The target is a YcfA-like protein from Bacillota.

Target sequence: MLLGKWDKLIRDILSENKNLRFDDLSKALIKMGYKEYQPKSGGSHYTYRKEKCMPITLPKQQPMNKAYIELVSNAVKQYLETEG

Starting antibody Fv, with each chain numbered sequentially: VH: DVQLQESGPSLVKPSQTLSLTCSVTGDSVLGDMISWIRKFPGNRLEYMGYVLDDGDAGYNPSLKSRISITRDTSKNQYYLDLNSVTTEDTATYYCANQFGDYWGQGTLVTVSA VL: DIVLTQSPATLSVTPGNSVSLSCRASQSVSNNLHWYQQKSHESPRLLIKYASNLQSGIPSRFRGRGRGTRFRLSINSVETEDFGMYFCQQTYGESVTFGGGTKLEIK

Predicted structure:
Amino acid sequence: MLLGKWDKLIRDILSENKNLRFDDLSKALIKMGYKEYQPKSGGSHYTYRKEKCMPITLPKQQPMNKAYIELVSNAVKQYLETEG
Amino acid sequence: DVQLQESGPSLVKPSQTLSLTCSVTGDSVLGDMISWIRKFPGNRLEYMGYVLDDGDAGYNPSLKSRISITRDTSKNQYYLDLNSVTTEDTATYYCANQFGDYWGQGTLVTVSA
Amino acid sequence: DIVLTQSPATLSVTPGNSVSLSCRASQSVSNNLHWYQQKSHESPRLLIKYASNLQSGIPSRFRGRGRGTRFRLSINSVETEDFGMYFCQQTYGESVTFGGGTKLEIK
């Protein structure tokens, strides 16, 4: 991901833009070091895992429920404080 | 809206397995993480663990040898099993969604001979 | 484990006055600190997420602030319905823990 695109994505997520899509949130999580796992039998959510972090789950949906946007926004805040 | 309700026995004897069910109703299942939390006499809260949409679970290390959290997607039900209980496991047990804005009403379980 | 220490253990207040409740973490939890209210015979009620985000349906007299290891919950002009227990919770990293609680009671 180009630096300018990453900065814009971060700003959109931190502002909790209501138009954020699954792909935006997924890209940010992967860039921050989360590994993505597709839903297993009986599941409907993608799972994102990173060492020493609680797992994050995201559904493929539009519009994205704001609770998931808030969840990822706070993962970004944590990332920027510790790694970024 | 999502509604959660705990059910199961209110009295369990020491050394038995405590088994509880969280039934989820209302809006469609979002595939959220469901957590179990208990409140001891004296108002101390303890996070017990979670189960994910895909059935994978994580547990509080203090309970890891005795606890199992599972789910049945077809029934929108989530289960807590706590083995080898003692009187120290007497508590009100809650299930809650990932975001913490939905909790069941809680069920008091007393462990007594 | 990350220990959350709430103070004071009990806070007596006359309705109409303002109060501030403290939650201190044994290590940084960033903004992953949440506040719950629990009244007698009720389930915990989420008030504040991520240190400062007031939840839908919660009166604006509640305000959260803090980051890292020091957090406060403020209640401006306490009403009689506000009496009960208040818990902080952290969801930083793999562990989830709660504070020991603050009892808010009528003076």

Every structure and effect described here comes from computation, and none has been measured.

Does light-chain N32T weaken the interaction between the binder and the target? No, the predicted interaction is essentially unaffected. In CDR-L1, N32 only grazes the target's helical Q78, whereas threonine rests against it. Light-chain E94 also gains a backbone hydrogen bond with target K52. These additions seem to count for little, and the starting design remains the parent sequence, the one to beat.

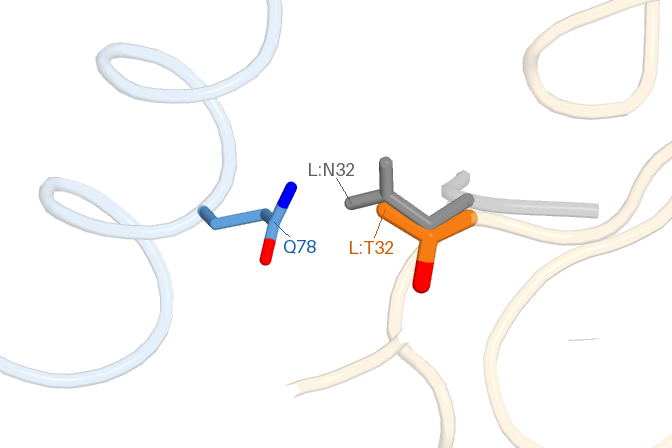
Light-chain N32T beside target Q78, with the old side chain gray, the new one orange and target residues blue. The close-ups each come from a single predicted structure, whose polar contacts are dashed; the discussion ignores those that don't recur across predictions.

Is this a worse binder after light-chain E94P than the parent sequence is? No, it is predicted to bind better. Glutamate and proline both lie against target loop residue K52, so that contact does not explain the gain, though proline's compact ring may hold CDR-L3 in a helpful shape. Elsewhere, heavy-chain L52 meets target T57 and light-chain S30 meets target Q78, while heavy-chain D53 leaves target G43 and heavy-chain Q98 loses its hydrogen bond to target T57. This mutant becomes the parent sequence.

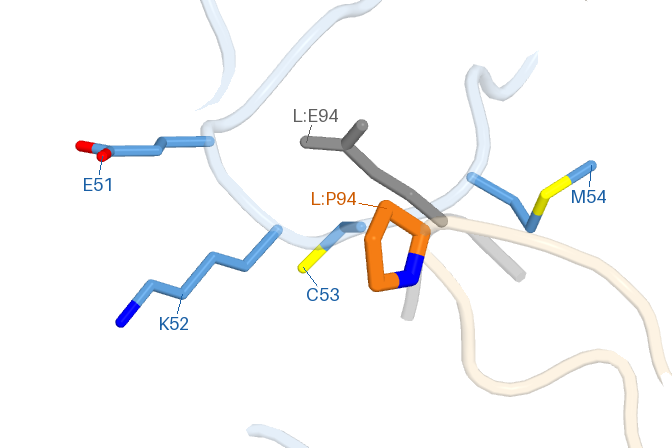
Light-chain E94P with target E51, K52, C53 and M54.

True or false: light-chain S30T makes the antibody a weaker binder. True, its predicted binding is weaker. In CDR-L1, serine touches target Q78 and hydrogen-bonds to target E81 on the helix. Threonine keeps only the Q78 contact, perhaps because its extra methyl group turns the hydroxyl away from E81. The heavy-chain contacts lost with E94P return, but evidently do not compensate, so S30 stays.

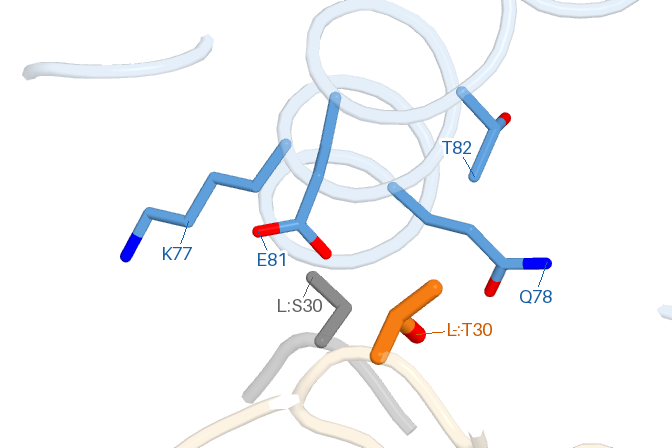
Light-chain S30T near target Q78 and E81.

Claim: the heavy-chain D56Y mutant and the parent sequence bind about equally. True or false? False; the mutant is predicted to bind better. The CDR-H2 aspartate forms salt bridges with target K40 and R49, while tyrosine lies against R49, a strand residue. Exposed salt bridges often yield little because water competes for both charges, so covering the arginine's long side chain may be worth more.

The neighbors adjust too. Heavy-chain L52 moves from target T57 to T47, and heavy-chain D53 engages target G43 and the H45 backbone. Heavy-chain D32 lets go of target T57, as light-chain S30 does of target Q78. D56Y joins E94P in the parent sequence.

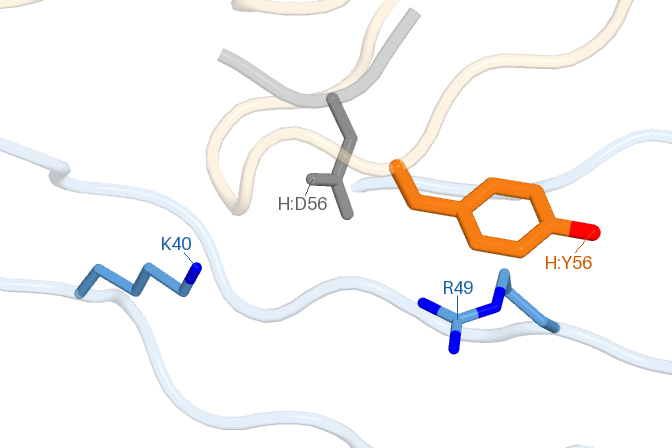
Heavy-chain D56Y with target K40 and R49.

Can the light-chain N32S mutant out-bind the parent sequence? No, the prediction is a tie. Asparagine brushes target N74 and Q78, and the shorter serine makes no lasting contact. Polar links appear from heavy-chain L30 to target S44, heavy-chain Q98 to the target T57 backbone, and light-chain K49 to target E70, without net benefit. Since threonine also tied, position 32 appears to contribute little, and N32 stays.

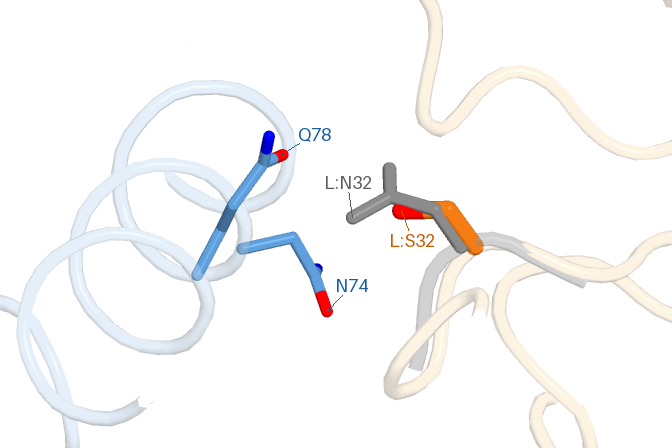
Light-chain N32S beside target N74 and Q78.

What is the net effect on binding of light-chain Y92F? None is predicted. In CDR-L3, tyrosine rests on target Q78. Phenylalanine does likewise, reaches target T82 and hydrogen-bonds to Q78 through its backbone, while light-chain N32 also bonds to Q78. The ring seems to serve just as well without its hydroxyl. The parent sequence keeps Y92.

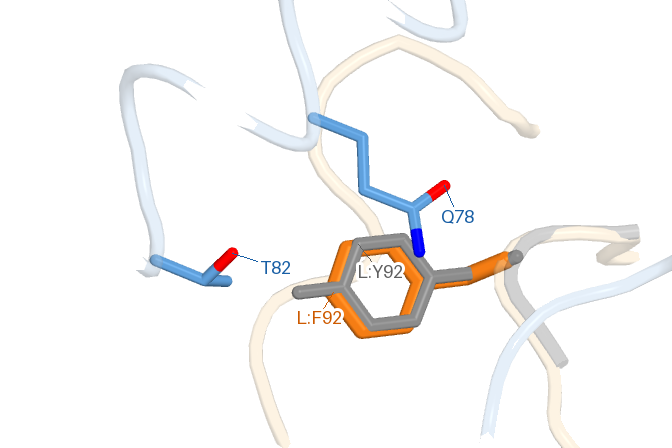
Light-chain Y92F with target Q78 and T82.

Does heavy-chain F99D weaken the interaction? Yes, it weakens the modelled interaction. The CDR-H3 phenylalanine nestles against target A67, Y68 and L71, a hydrophobic patch on the helix, whereas aspartate scarcely reaches A67. Exchanging a large nonpolar ring for a small charged group probably leaves that patch poorly covered. New contacts from heavy-chain M33 to target P55, and from heavy-chain Q98 to target L71 and the T57 backbone, do not make up for it. F99 stays.

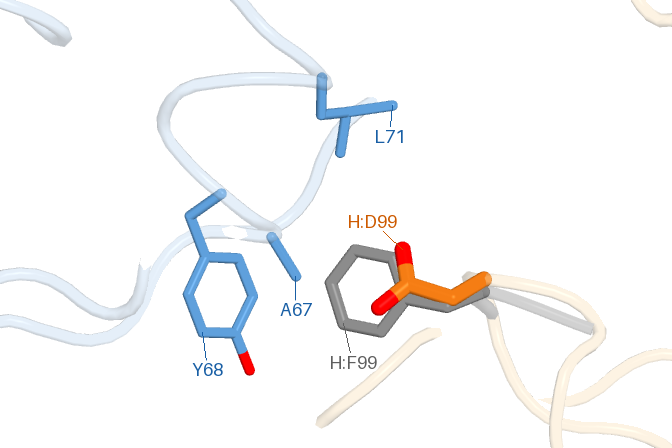
Heavy-chain F99D with target A67, Y68 and L71.

Is this a worse binder after light-chain N53T? No, it is expected to bind about the same. The CDR-L2 asparagine hydrogen-bonds to the target's helical E70, which threonine only skims. Light-chain K49 forms a salt bridge with E70 instead, so either the original bond matters little or the new one replaces it. The parent sequence is unchanged.

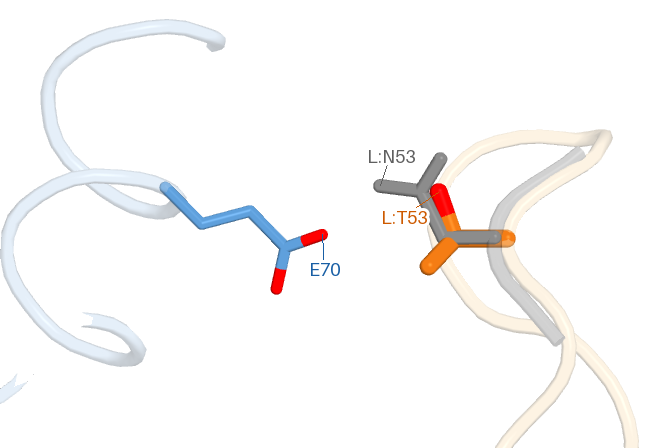
Light-chain N53T beside target E70.

True or false: light-chain Y50W makes the antibody a weaker binder. False; its predicted binding barely shifts. The CDR-L2 tyrosine lies along target E70 and N74, and the larger tryptophan extends to target L71 as well. Meanwhile, light-chain N53 loses its hydrogen bond to E70, so gain and loss may cancel. Light-chain Y50 is retained.

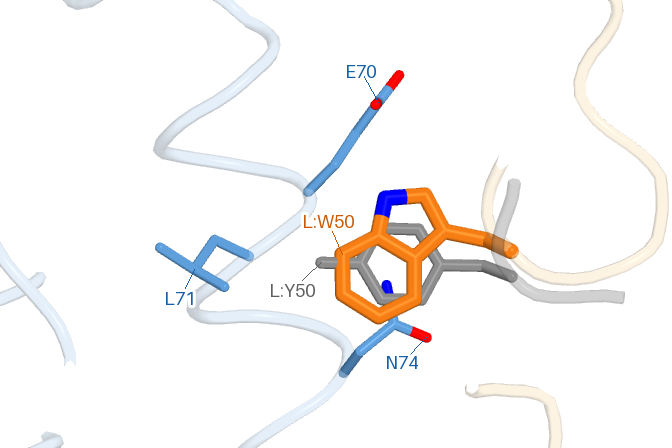
Light-chain Y50W with target E70, L71 and N74.

Claim: the heavy-chain Y56I mutant and the parent sequence bind about equally. True or false? True, according to the prediction. Like tyrosine, isoleucine presses against target R49, and it adds a backbone hydrogen bond there. Heavy-chain L52 shifts from target T47 to T57, heavy-chain D53 picks up target P39 and the K40 backbone, and heavy-chain D54 stops leaning on K40. The tie suggests that the advantage over aspartate comes from nonpolar bulk, aromatic or not. Y56 stays.

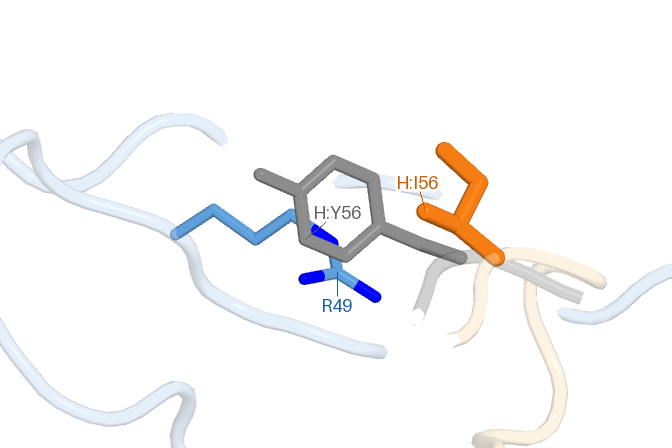
Heavy-chain Y56I beside target R49.

Can the light-chain P94W mutant out-bind the parent sequence? No, it is predicted to fall short. Tryptophan keeps proline's contact with target K52, adds a backbone hydrogen bond to it and reaches target C53. Heavy-chain M33 and Q98 gain contacts too, so the loss is not explained by what touches what. With glutamate also behind proline, the ring's restraint on the loop is a plausible reason, and P94 remains.

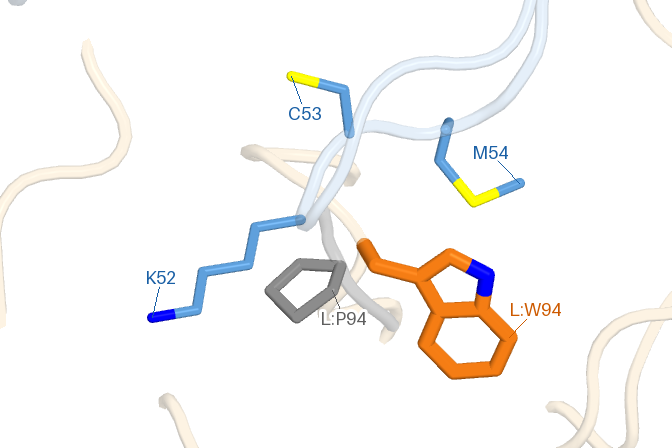
Light-chain P94W with target K52, C53 and M54.

What is the net effect on binding of heavy-chain D53E? No net effect is computed. The CDR-H2 aspartate sits against target G43 and hydrogen-bonds to the backbone of target S44 and H45. Glutamate preserves all this, fits more closely against S44 and H45, and adds a bond to S44. Light-chain N32 and K49 also link to target Q78 and E70, respectively. Either acid seems able to satisfy this target loop, and D53 is kept.

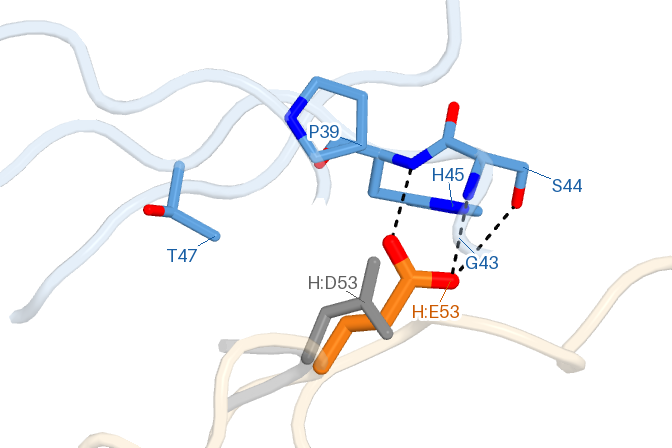
Heavy-chain D53E with target G43, S44 and H45.

Does heavy-chain D54W weaken the interaction? Yes, the predicted interaction is far weaker. In the parent sequence, this CDR-H2 aspartate rests on target K40, hydrogen-bonds to it through the backbone and forms a salt bridge with target R49. Tryptophan still touches K40 and bonds to target T47, but gives up both original polar links. Heavy-chain L52 also trades target P55 for T57, and new hydrogen bonds from heavy-chain Y56 and light-chain N32 bring no rescue. A small acid probably suits this positively charged spot much better than a bulky ring, so D54 stays.

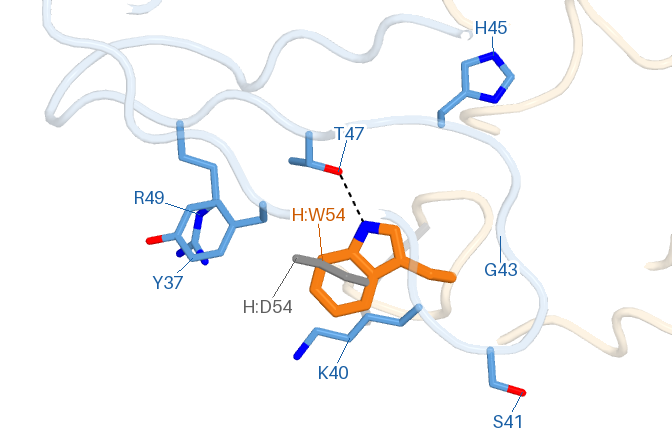
Heavy-chain D54W with target K40, T47 and R49.

Is this a worse binder after heavy-chain Q98E? Yes, it is predicted to bind far worse. The CDR-H3 glutamine hydrogen-bonds to target strand residue T57, and glutamate keeps that link while adding one to the T57 backbone. The contacts alone do not account for the drop. Because the side chains are nearly the same shape, a likely cause is the cost of drawing a negative charge out of water without a positive partner. Q98 is retained.

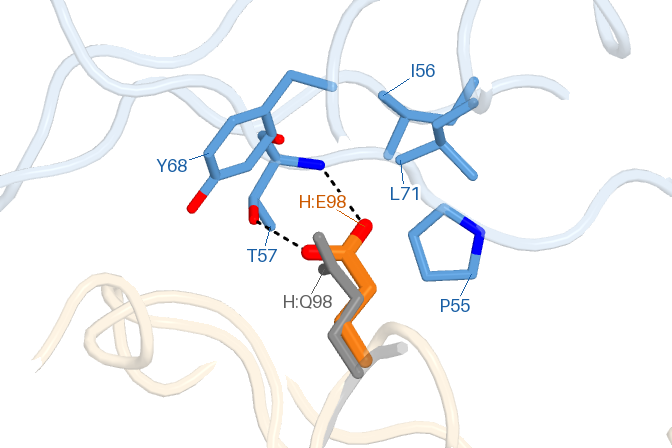
Heavy-chain Q98E with target T57 and nearby P55, Y68 and L71.

True or false: light-chain G93R makes the antibody a weaker binder. False; modelled binding hardly moves. Glycine and arginine alike make only glancing contact with target K52 and M54, although neighboring light-chain P94 now touches target C53. Such indifference to size and charge suggests that this CDR-L3 side chain faces mostly water. The parent sequence keeps G93.

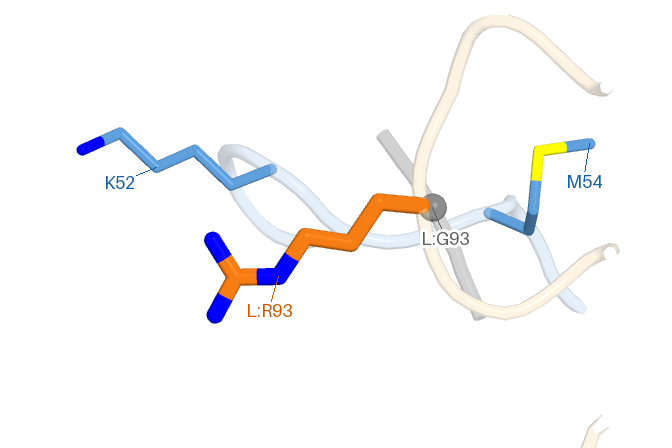
Light-chain G93R near target K52 and M54.

Claim: the heavy-chain D54Y mutant and the parent sequence bind about equally. True or false? False; the mutant is predicted to bind worse. Tyrosine settles against target Y37 and T47 and hydrogen-bonds to target R49, but loses aspartate's salt bridge and its hold on target K40. The setback is smaller than with tryptophan, yet both point to the value of a compact acid here. D54 stays.

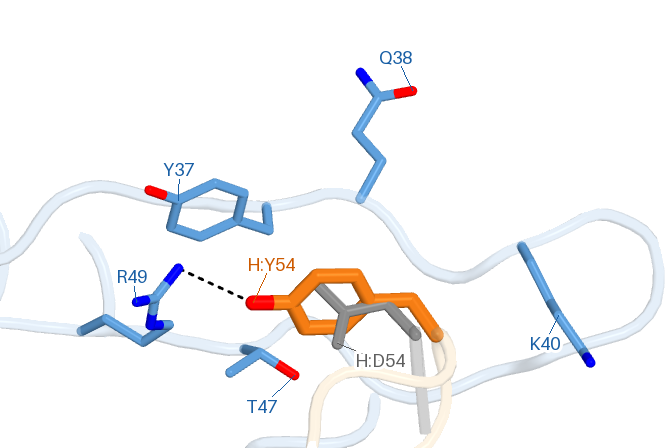
Heavy-chain D54Y with target Y37, K40, T47 and R49.

The best design overall is light-chain E94P + heavy-chain D56Y. It is predicted to bind far better than the starting design, with a confidently modelled interface.

Final sequence: VH: DVQLQESGPSLVKPSQTLSLTCSVTGDSVLGDMISWIRKFPGNRLEYMGYVLDDGYAGYNPSLKSRISITRDTSKNQYYLDLNSVTTEDTATYYCANQFGDYWGQGTLVTVSA VL: DIVLTQSPATLSVTPGNSVSLSCRASQSVSNNLHWYQQKSHESPRLLIKYASNLQSGIPSRFRGRGRGTRFRLSINSVETEDFGMYFCQQTYGPSVTFGGGTKLEIK

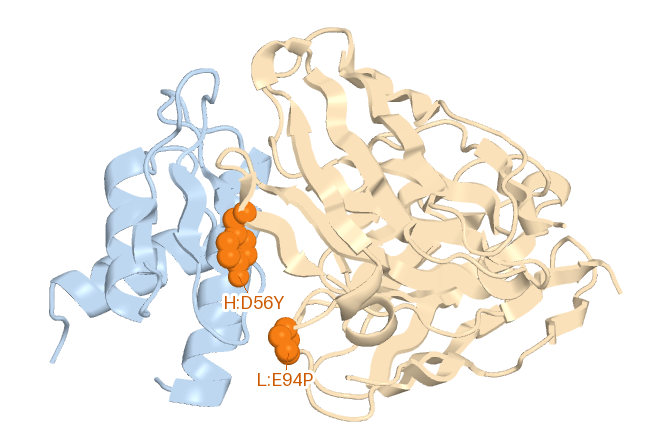
The final complex, with the target pale blue, the binder pale orange, and light-chain E94P and heavy-chain D56Y shown as orange spheres.

Against this target, the predictions favor a heavy chain with a large hydrophobic side chain at 99, covering target A67, Y68 and L71, and a neutral hydrogen-bonding glutamine at 98, facing target T57. In CDR-H2, they favor aspartate at 54 for target K40 and R49, and tyrosine or isoleucine at 56 against R49. Either aspartate or glutamate serves at 53, beside the target's G43 to H45 loop.

On the light chain, they favor proline at 94 next to target K52, and serine at 30 to bond with target E81. Light-chain positions 32, 53 and 93 tolerate the replacements tried, as do 50 and 92, where only aromatic rings were compared. Heavy-chain Y50 and L52 and light-chain V96 cover the target's M54 and P55 stretch, and light-chain R67 pairs with target E81, but their importance is untested.

The edits to avoid, on these predictions, are acids at heavy-chain 98 or 99, bulky rings at heavy-chain 54, tryptophan at light-chain 94 and threonine at light-chain 30. Extra contacts often bring no computed gain, so matching each side chain's charge and shape to its site appears to be the better guide.